Researcher: The target is the sugar-specific transcriptional regulator TrmB from Paracoccus.

Target sequence: MIVKDITIPDDRIDRFILDLLTALDETQISMTEIRVYLVLSQSSLPLSLSEIARRINRDRKMARTIIDKMRESGFVANERDGISLTQESEDERQRLNGLVADALGASVGTRKRSSGPGPAE

Starting minibinder: PSEEEQKEAMIKFLNLMIEMIKTIKKWTKELGLPGGERLIEVLDELEDFIKMIRKFVKEGYTLSQSKIKKLQPLAQILMMAYMMLKRKIKAQ

Predicted structure:
């Protein structure tokens, strides 16, 4: 285990996460837009504006402004049943998810490359 | 999976992270984002860190399932930033 395993202190990774989020906040990349992305990426179904507002802890007017901006830039789309990530955004997200699943399967050594939908994570 | 397949899967994950970091830096510069200098500094340090991990994996060290899970949120934040900046570049 220890001889061949990479030792990474957990607080080092946490520090990078905080530094990255802080630096992103100092640019024109809105932290609230990141929160909307997270909410939509974790949902298997389109979400209503009201549900998005609730999950990001913002009033409906603010959520609408943020969604309108994200829609204008092609990040989200109106669907019949609500708001979702555009197909381009979802394809990029699925690419990351697939690589993570492959790496986790290789690390465990018990599953084949094609692990069913959604990793157990 | 064979030792070669395990190594390849880990390297592919780390390569995606490095690719995103490099692209985010490129687009940050092209967009002239306010505060972009600090973002590039953080990304330079992160790129070095991930490249160090990739070097060890290439040398035969294992990146454990626990560490992959701890890196996953960081990769997700990089992906979010990547996609948001990609849209801003296209809107220019």
């Amino acid at each position: 285990m220890i001889v061949k395993d990479i030792t990474i202190p957990d607080d080092r990774i946490d520090r990078f996460i905080l530094d990255l989020l802080t630096a992103l906040d100092e640019t024109q990349i809105s932290m609230t837009e990141i929160r909307v992305y997270l909410v939509l990426s974790q949902s298997s179904l389109p979400l209503s504006l009201s549900e998005i507002a609730r999950r990001i802890n913002r009033d409906r007017k603010m959520a609408r402004t943020i969604i309108d901006k994200m829609r204008e830039s092609g990040f989200v789309a109106n669907e019949r049943d609500g708001i979702s990530l555009t197909q381009e955004s979802e394809d990029e997200r699925q690419r990351l998810n697939g690589l993570v699943a492959d790496a986790l399967g290789a690390s465990v050594g018990t599953r084949k490359r094609s692990s069913g939908p959604g990793p157990a994570e | 999976p064979s030792e070669e397949e395990q190594k390849e899967a880990m390297i592919k994950f780390l390569n995606l992270m490095i690719e995103m970091i490099k692209t985010i830096k490129k687009w940050t510069k092209e967009l002239g984002l306010p505060g972009g200098e600090r973002l590039i500094e953080v990304l330079d340090e992160l790129e070095d860190f991930i490249k160090m991990i990739r070097k060890f994996v290439k040398e035969g060290y294992t990146l454990s399932q626990s560490k992959i899970k701890k890196l996953q949120p960081l990769a997700q934040i990089l992906m979010m930033a990547y996609m948001m900046l990609k849209r801003k570049i296209k809107a220019q």

Modeller: All structures and binding outcomes here are computed from modelled complexes, not measured.

Researcher: The first candidate mutates the binder with L43→K and Y61→W. Is it predicted to bind more weakly than the starting design, our first reference?

Modeller: Yes, more weakly. K43 lies against target L20, which the leucine only grazed, and W61 adds target D5 to the tyrosine's contacts with K4 and I6. A charge beside a hydrophobic residue may be costly, but either mutation could be responsible.

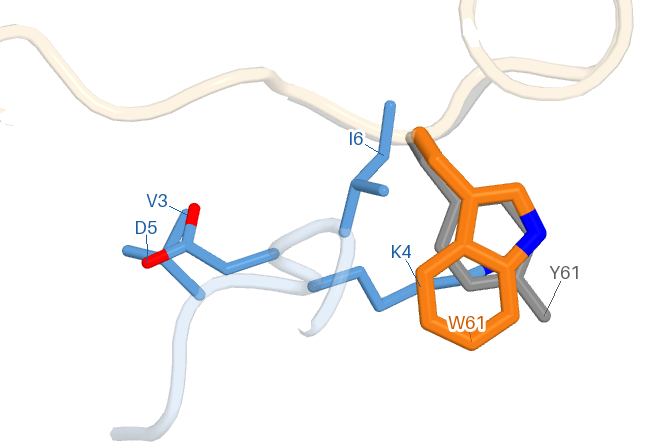
Binder Y61→W beside target K4, D5 and I6, with the old side chain gray, the new one orange and target residues blue. Dashes in these pictures mark polar contacts in a single prediction; a bond that most other predictions lack is treated as absent in the text.

Researcher: In the model, do Q76→H and M84→R, both in the binder's third helix, tighten or loosen the complex?

Modeller: They tighten it, so this becomes the reference. H76 keeps the glutamine's contact with target L96, reaches L38 and hydrogen-bonds to N97. R84 still lies against target I29 and F75, and turns the methionine's simple contact with E33 into a salt bridge. Both add polar partners while keeping hydrophobic contact, which may explain the gain.

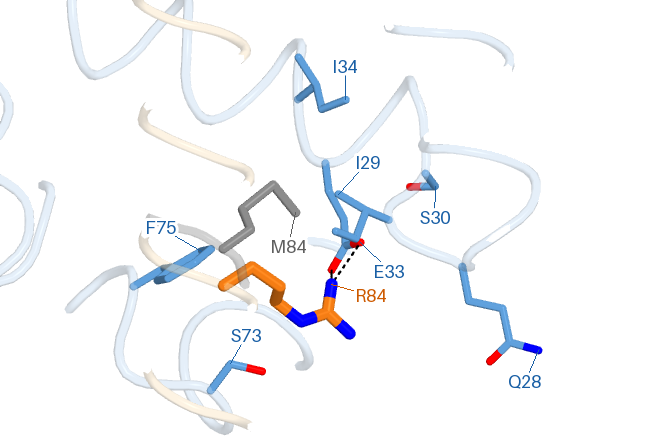
Binder M84→R near target I29, E33 and F75.

Researcher: Where does a candidate with T62→S, Q72→S and M80→F land in predicted binding?

Modeller: Above the reference, and all three carry forward. F80 keeps the methionine's contacts with target I29, E33, I34, Y37 and F75, and adds M70. S62 loses backbone hydrogen bonds to target K4 and I6 in this model, and S72 draws back from V100. An aromatic ring filling a largely hydrophobic pocket is a plausible cause, though it isn't tested alone.

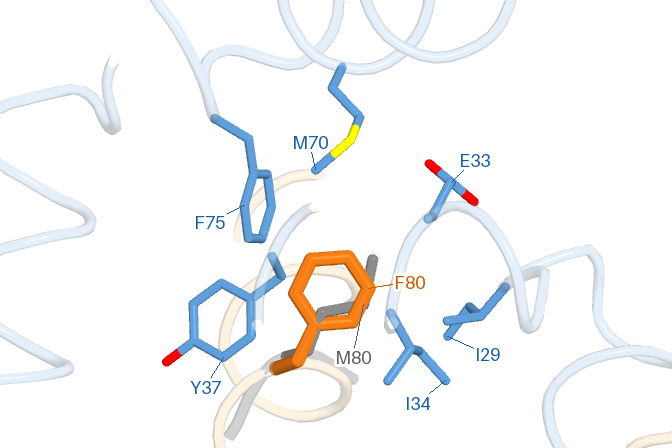
Binder M80→F among target I34, Y37, M70 and F75.

Researcher: Are F49→W and A75→L expected to weaken binding?

Modeller: No, predicted binding is about the same, and the reference stays. In the second helix, W49 meets target I8, R12, I13 and F16, just as phenylalanine does. Binder L75 gives up the alanine's contact with target L96 and only brushes V100. The extra bulk brings no evident benefit.

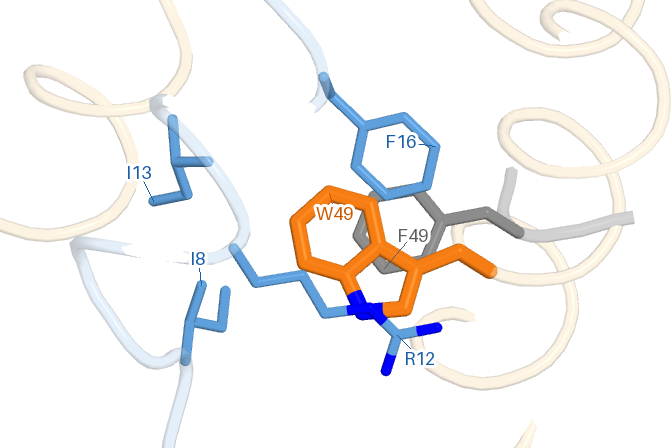
Binder F49→W beside target I8, R12, I13 and F16.

Researcher: Do F13→L, E19→F and F56→H tighten or loosen the modelled complex?

Modeller: Neither, so they are dropped. In the first helix, L13 keeps target V100 but loses A103. The glutamate at binder position 19 only skims target R95, and F19 finds no lasting partner. H56 touches target I6, which the phenylalanine doesn't reliably do in this reference. The gains and losses may cancel.

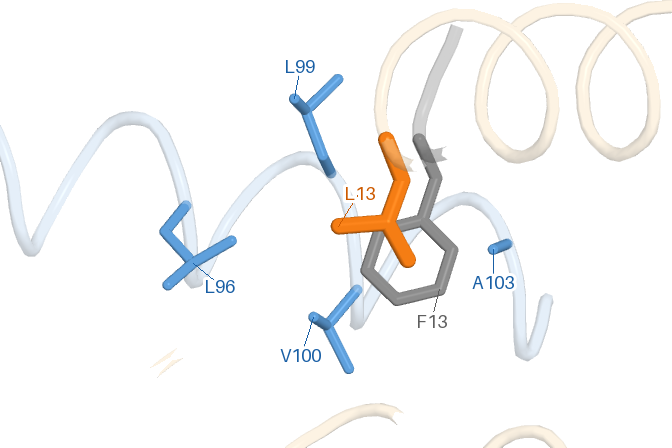
Binder F13→L near target V100 and A103.

Researcher: Where do Y61→E and F80→L put the binder in the predictions?

Modeller: Below the reference. In the binder's loop, E61 mostly loses the tyrosine's contact with target K4, despite the opposite charges. L80 keeps target I34, Y37 and F75 but no longer reaches I29, E33 or M70. Leucine may underfill that pocket, although the loop mutation could also contribute.

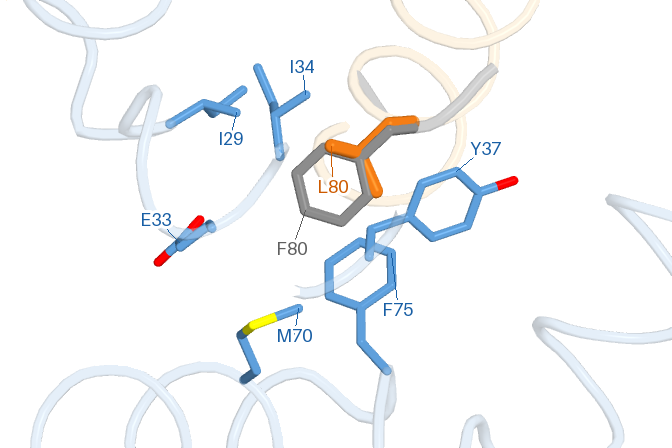
Binder F80→L amid target I29, I34, Y37, M70 and F75.

Researcher: Do I53→W and S62→W make a weaker binder in the model?

Modeller: No, it is about level, and neither is kept. W53 extends the isoleucine's contact with target I8 to I6 and I13. Unlike the serine, W62 touches target I2 and makes the backbone hydrogen bonds to K4 and I6. Binder K67, though, loses its bond to the backbone of target I8. More contact doesn't necessarily improve the prediction.

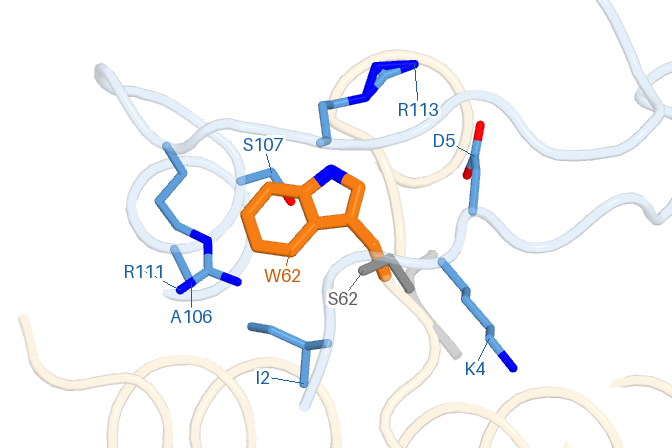
Binder S62→W near target I2, K4 and D5.

Researcher: Are L16→S and R87→K computed to tighten or loosen the complex?

Modeller: They tighten it, giving a new reference. Binder S16 largely gives up the leucine's contacts with target L96 and L99. Near the end of the third helix, K87 keeps the arginine's contact with target F75 and salt bridge to E88, adding G74 but losing a hydrogen bond to S89. The contacts don't readily explain the improvement.

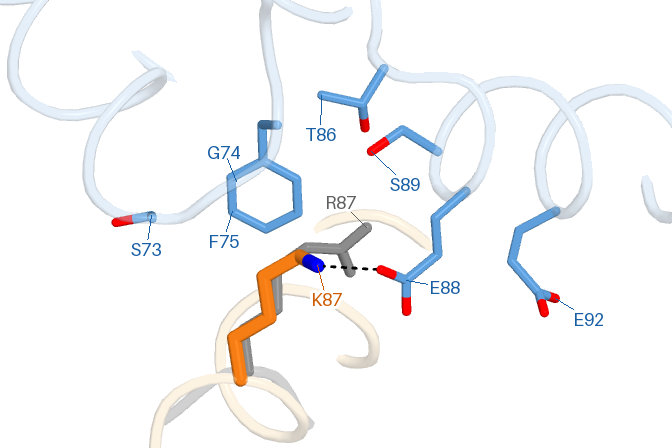
Binder R87→K near target G74, F75, E88 and S89.

Researcher: Where does the candidate with R38→Q and Y61→Q land?

Modeller: On par in predicted binding, so the reference stands. Binder position 38 only skims the target near A23 with either residue. Q61 preserves the tyrosine's contacts with target K4 and I6, which suggests that a ring isn't essential there.

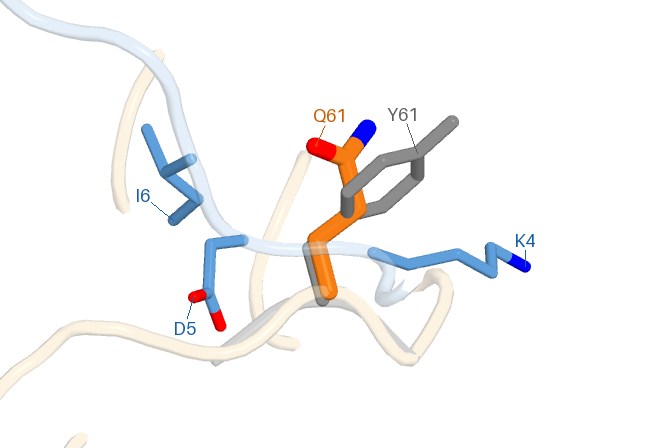
Binder Y61→Q alongside target K4, D5 and I6.

Researcher: Would M10→I and S62→K weaken predicted binding?

Modeller: No, it hardly moves, and we keep the reference. Binder I10 touches target A103 in place of the methionine's A106 and S107. In the current reference, S62 does hydrogen-bond through its backbone to target K4 and I6, whereas K62 sits only loosely nearby. Those bonds come and go without tracking the outcome.

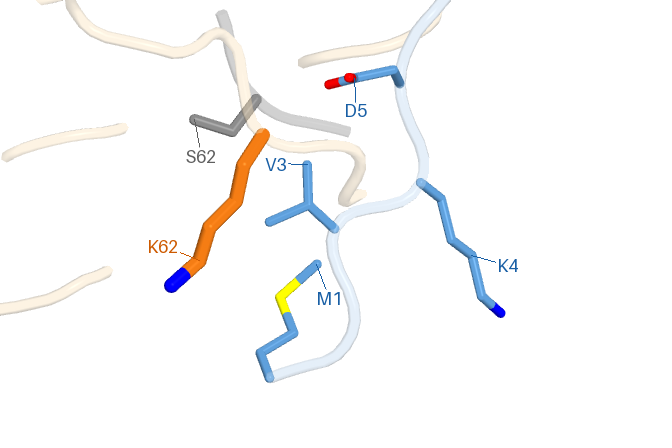
Binder S62→K near target V3, K4 and D5.

Researcher: In the model, do E3→D, L74→I and R84→H tighten or loosen the complex?

Modeller: Neither, and none is retained. Binder D3 gains a contact with target M1, while I74 keeps target I17 but loses F16. H84 stays against target I29 and F75, shedding both the salt bridge to E33 and the arginine's closeness to the like-charged K69. Those effects may offset each other.

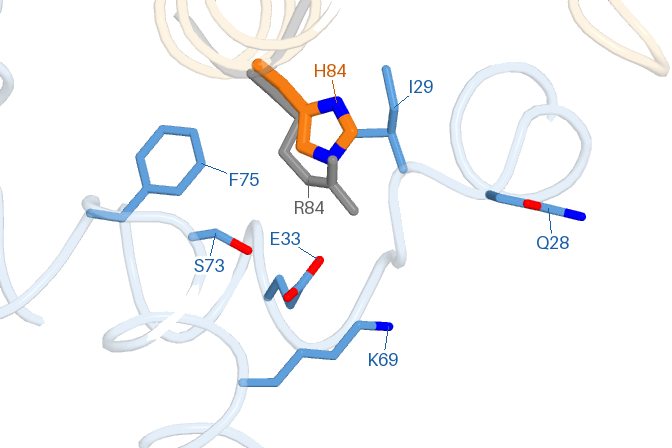
Binder R84→H near target I29, E33, K69 and F75.

Researcher: Where does predicted binding land with E45→D and K87→I?

Modeller: Below the reference. Binder D45 meets target F16 as the glutamate does. I87 still touches target F75 but loses G74 and the salt bridge to E88. That lost charge pair is the likelier cause, though the shorter acid at 45 isn't ruled out.

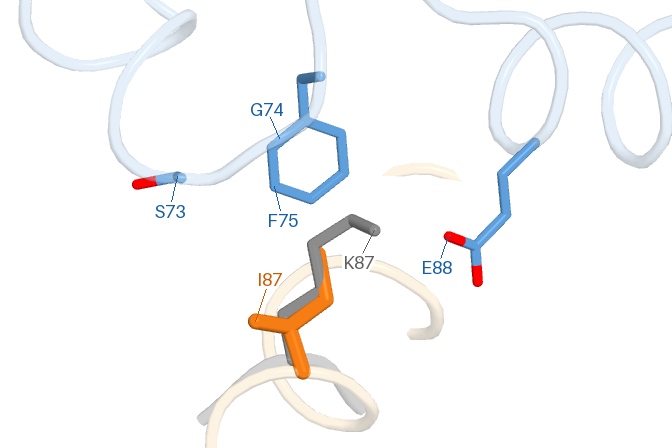
Binder K87→I beside target G74, F75 and E88.

Researcher: Do the loop mutations P34→K and S62→T make this a weaker binder in the model?

Modeller: No, it is essentially unchanged, so the reference stays. Binder K34, like the proline, only brushes target E26 and T27. T62 makes the serine's backbone hydrogen bonds to target K4 and I6, which don't directly involve the side chain.

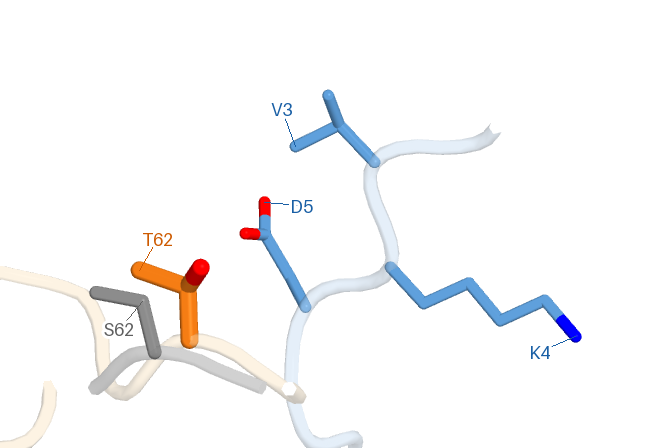
Binder S62→T next to target V3, K4 and D5.

Researcher: Do Q65→N and L71→K tighten or loosen the predicted complex?

Modeller: They loosen it. Binder Q65 rests against target L104 and S107 and hydrogen-bonds to the L104 backbone, while L71 meets target I13. Neither replacement holds a steady contact, and binder K67 also lets go of target I8. Shortening one side chain and charging a hydrophobic one could each unsettle the start of the third helix.

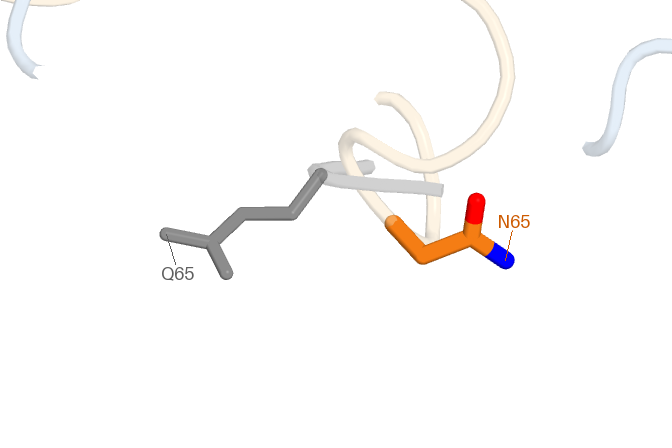
Binder Q65→N, with the old binder laid onto the new pose and no target residue close enough to be drawn.

Researcher: Where does a candidate carrying I77→L and L85→E land?

Modeller: Below the reference in predicted binding. Binder L77 keeps the isoleucine's partners, target L20, L21 and I34, but E85 loses the leucine's contact with target I29. Binder F80 also loses target M70, and K87 its salt bridge to E88. An acid probably suits the spot beside I29 poorly, although the new shape at 77 may matter too.

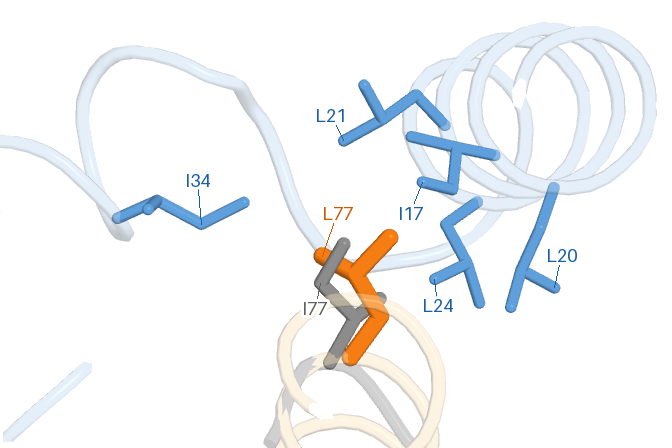
Binder I77→L among target L20, L21 and I34.

Researcher: Are S62→T, M83→R and R84→M predicted to weaken binding?

Modeller: No, it stays about the same, and the reference is retained. T62 again preserves the backbone bonds. Binder R83 keeps the methionine's contacts with target F75, S89 and E92, adding a salt bridge to E88 and a hydrogen bond to S89. M84 keeps target I29 and F75 but gives up the bridge to E33 and the like-charge proximity to K69. One charge pair may simply replace another.

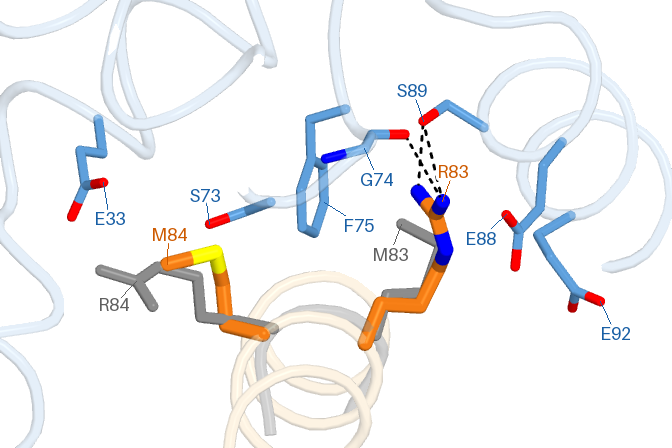
Binder M83→R and R84→M near target E33, F75, E88 and S89.

Researcher: In the model, does pairing P34→K with M79→T tighten or loosen the complex?

Modeller: It tightens it, and the pair carries forward. Binder K34 again only brushes target E26 and T27. T79 keeps target E92 but loses the methionine's contacts with Y37, R93 and L96. New hydrogen bonds appear elsewhere, from binder S16 to target R95 and from binder R84 and K87 to target S73. Since P34→K gave no gain alongside S62→T, the smaller residue at 79 may be letting the binder settle differently, but it isn't tested alone.

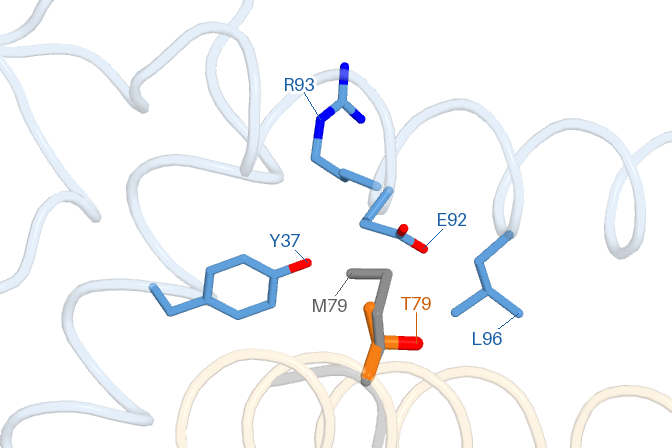
Binder M79→T near target Y37, E92, R93 and L96.

Researcher: Where do Y61→F and F80→W land in the predictions?

Modeller: Below the reference. Binder F61 keeps the tyrosine's contacts with target K4 and I6. W80 holds target I29, E33, I34 and Y37 but loses M70 and F75, so it may be too bulky to sit as phenylalanine does. As with leucine at 80, an accompanying mutation at 61 leaves the cause uncertain.

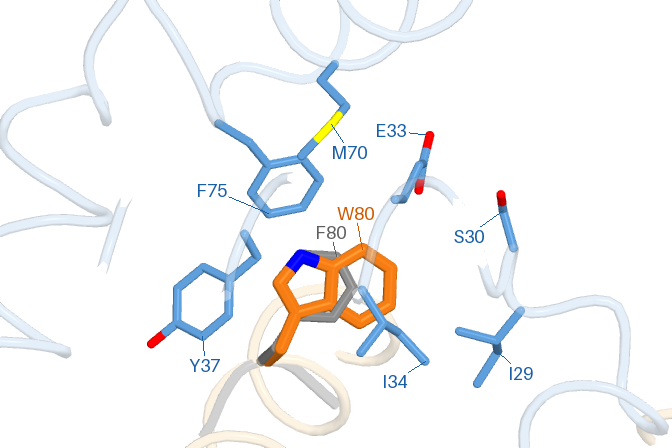
Binder F80→W amid target I34, Y37, M70 and F75.

Researcher: Are Q65→T and I77→V expected to make a weaker binder?

Modeller: No, predicted binding is about equal, and the reference stays. Binder T65 loses the glutamine's contact with target V108, but keeps L104 and the backbone bond to S107, and adds another hydrogen bond to S107. V77 still reaches target L20, L21 and I34. Both shorter side chains appear to do the same job.

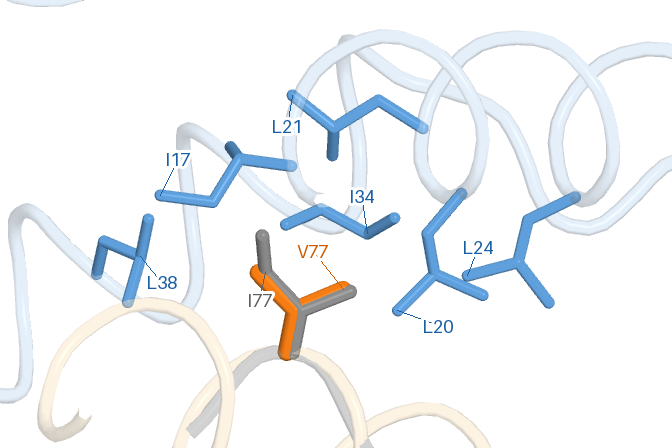
Binder I77→V among target L20, L21 and I34.

Researcher: Which design is best overall?

Modeller: The one carrying L16→S, P34→K, T62→S, Q72→S, Q76→H, M79→T, M80→F, M84→R and R87→K. It is predicted to bind far better than the start, with a confidently modelled interface.

Final sequence: PSEEEQKEAMIKFLNSMIEMIKTIKKWTKELGLKGGERLIEVLDELEDFIKMIRKFVKEGYSLSQSKIKKLSPLAHILTFAYMRLKKKIKAQ

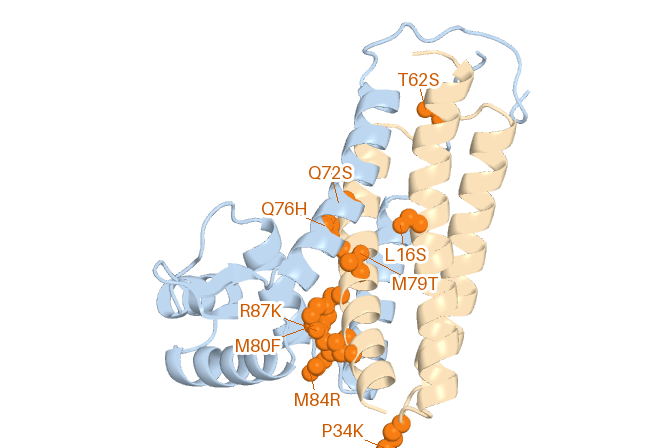
The final complex, with the target pale blue, the binder pale orange and side chains that differ from the start shown as orange spheres.

Researcher: What does this target want from a binder?

Modeller: The predictions favor a hydrophobic face centred on the third helix, though mutations always came in groups, so individual preferences are inferred. Phenylalanine at binder position 80 best fills the pocket of target I29, I34, Y37, M70 and F75. Around it, isoleucine or valine at 77 meets target L20, L21 and I34, and leucines at 71 and 85 cover target I13 and I29. The other helices contribute an aromatic residue at 49 against target I13 and F16, and a hydrophobic one at 13 against target V100.

At the edges, they favor polar partners: a positive charge at binder 87 for target E88, and glutamine or threonine at 65 beside target L104 and S107. H76 and R84 pair with target N97 and E33, though both pairings can be lost without an evident cost. Small polar residues at binder 16 and 79 feature in improved candidates, and 62 tolerates varied side chains.

The predictions argue against charges at binder 43, 71 and 85, which face hydrophobic target residues, and against leucine or tryptophan at 80, asparagine at 65 and isoleucine at 87. Extra bulk at 49, 53 or 62 brings no predicted gain.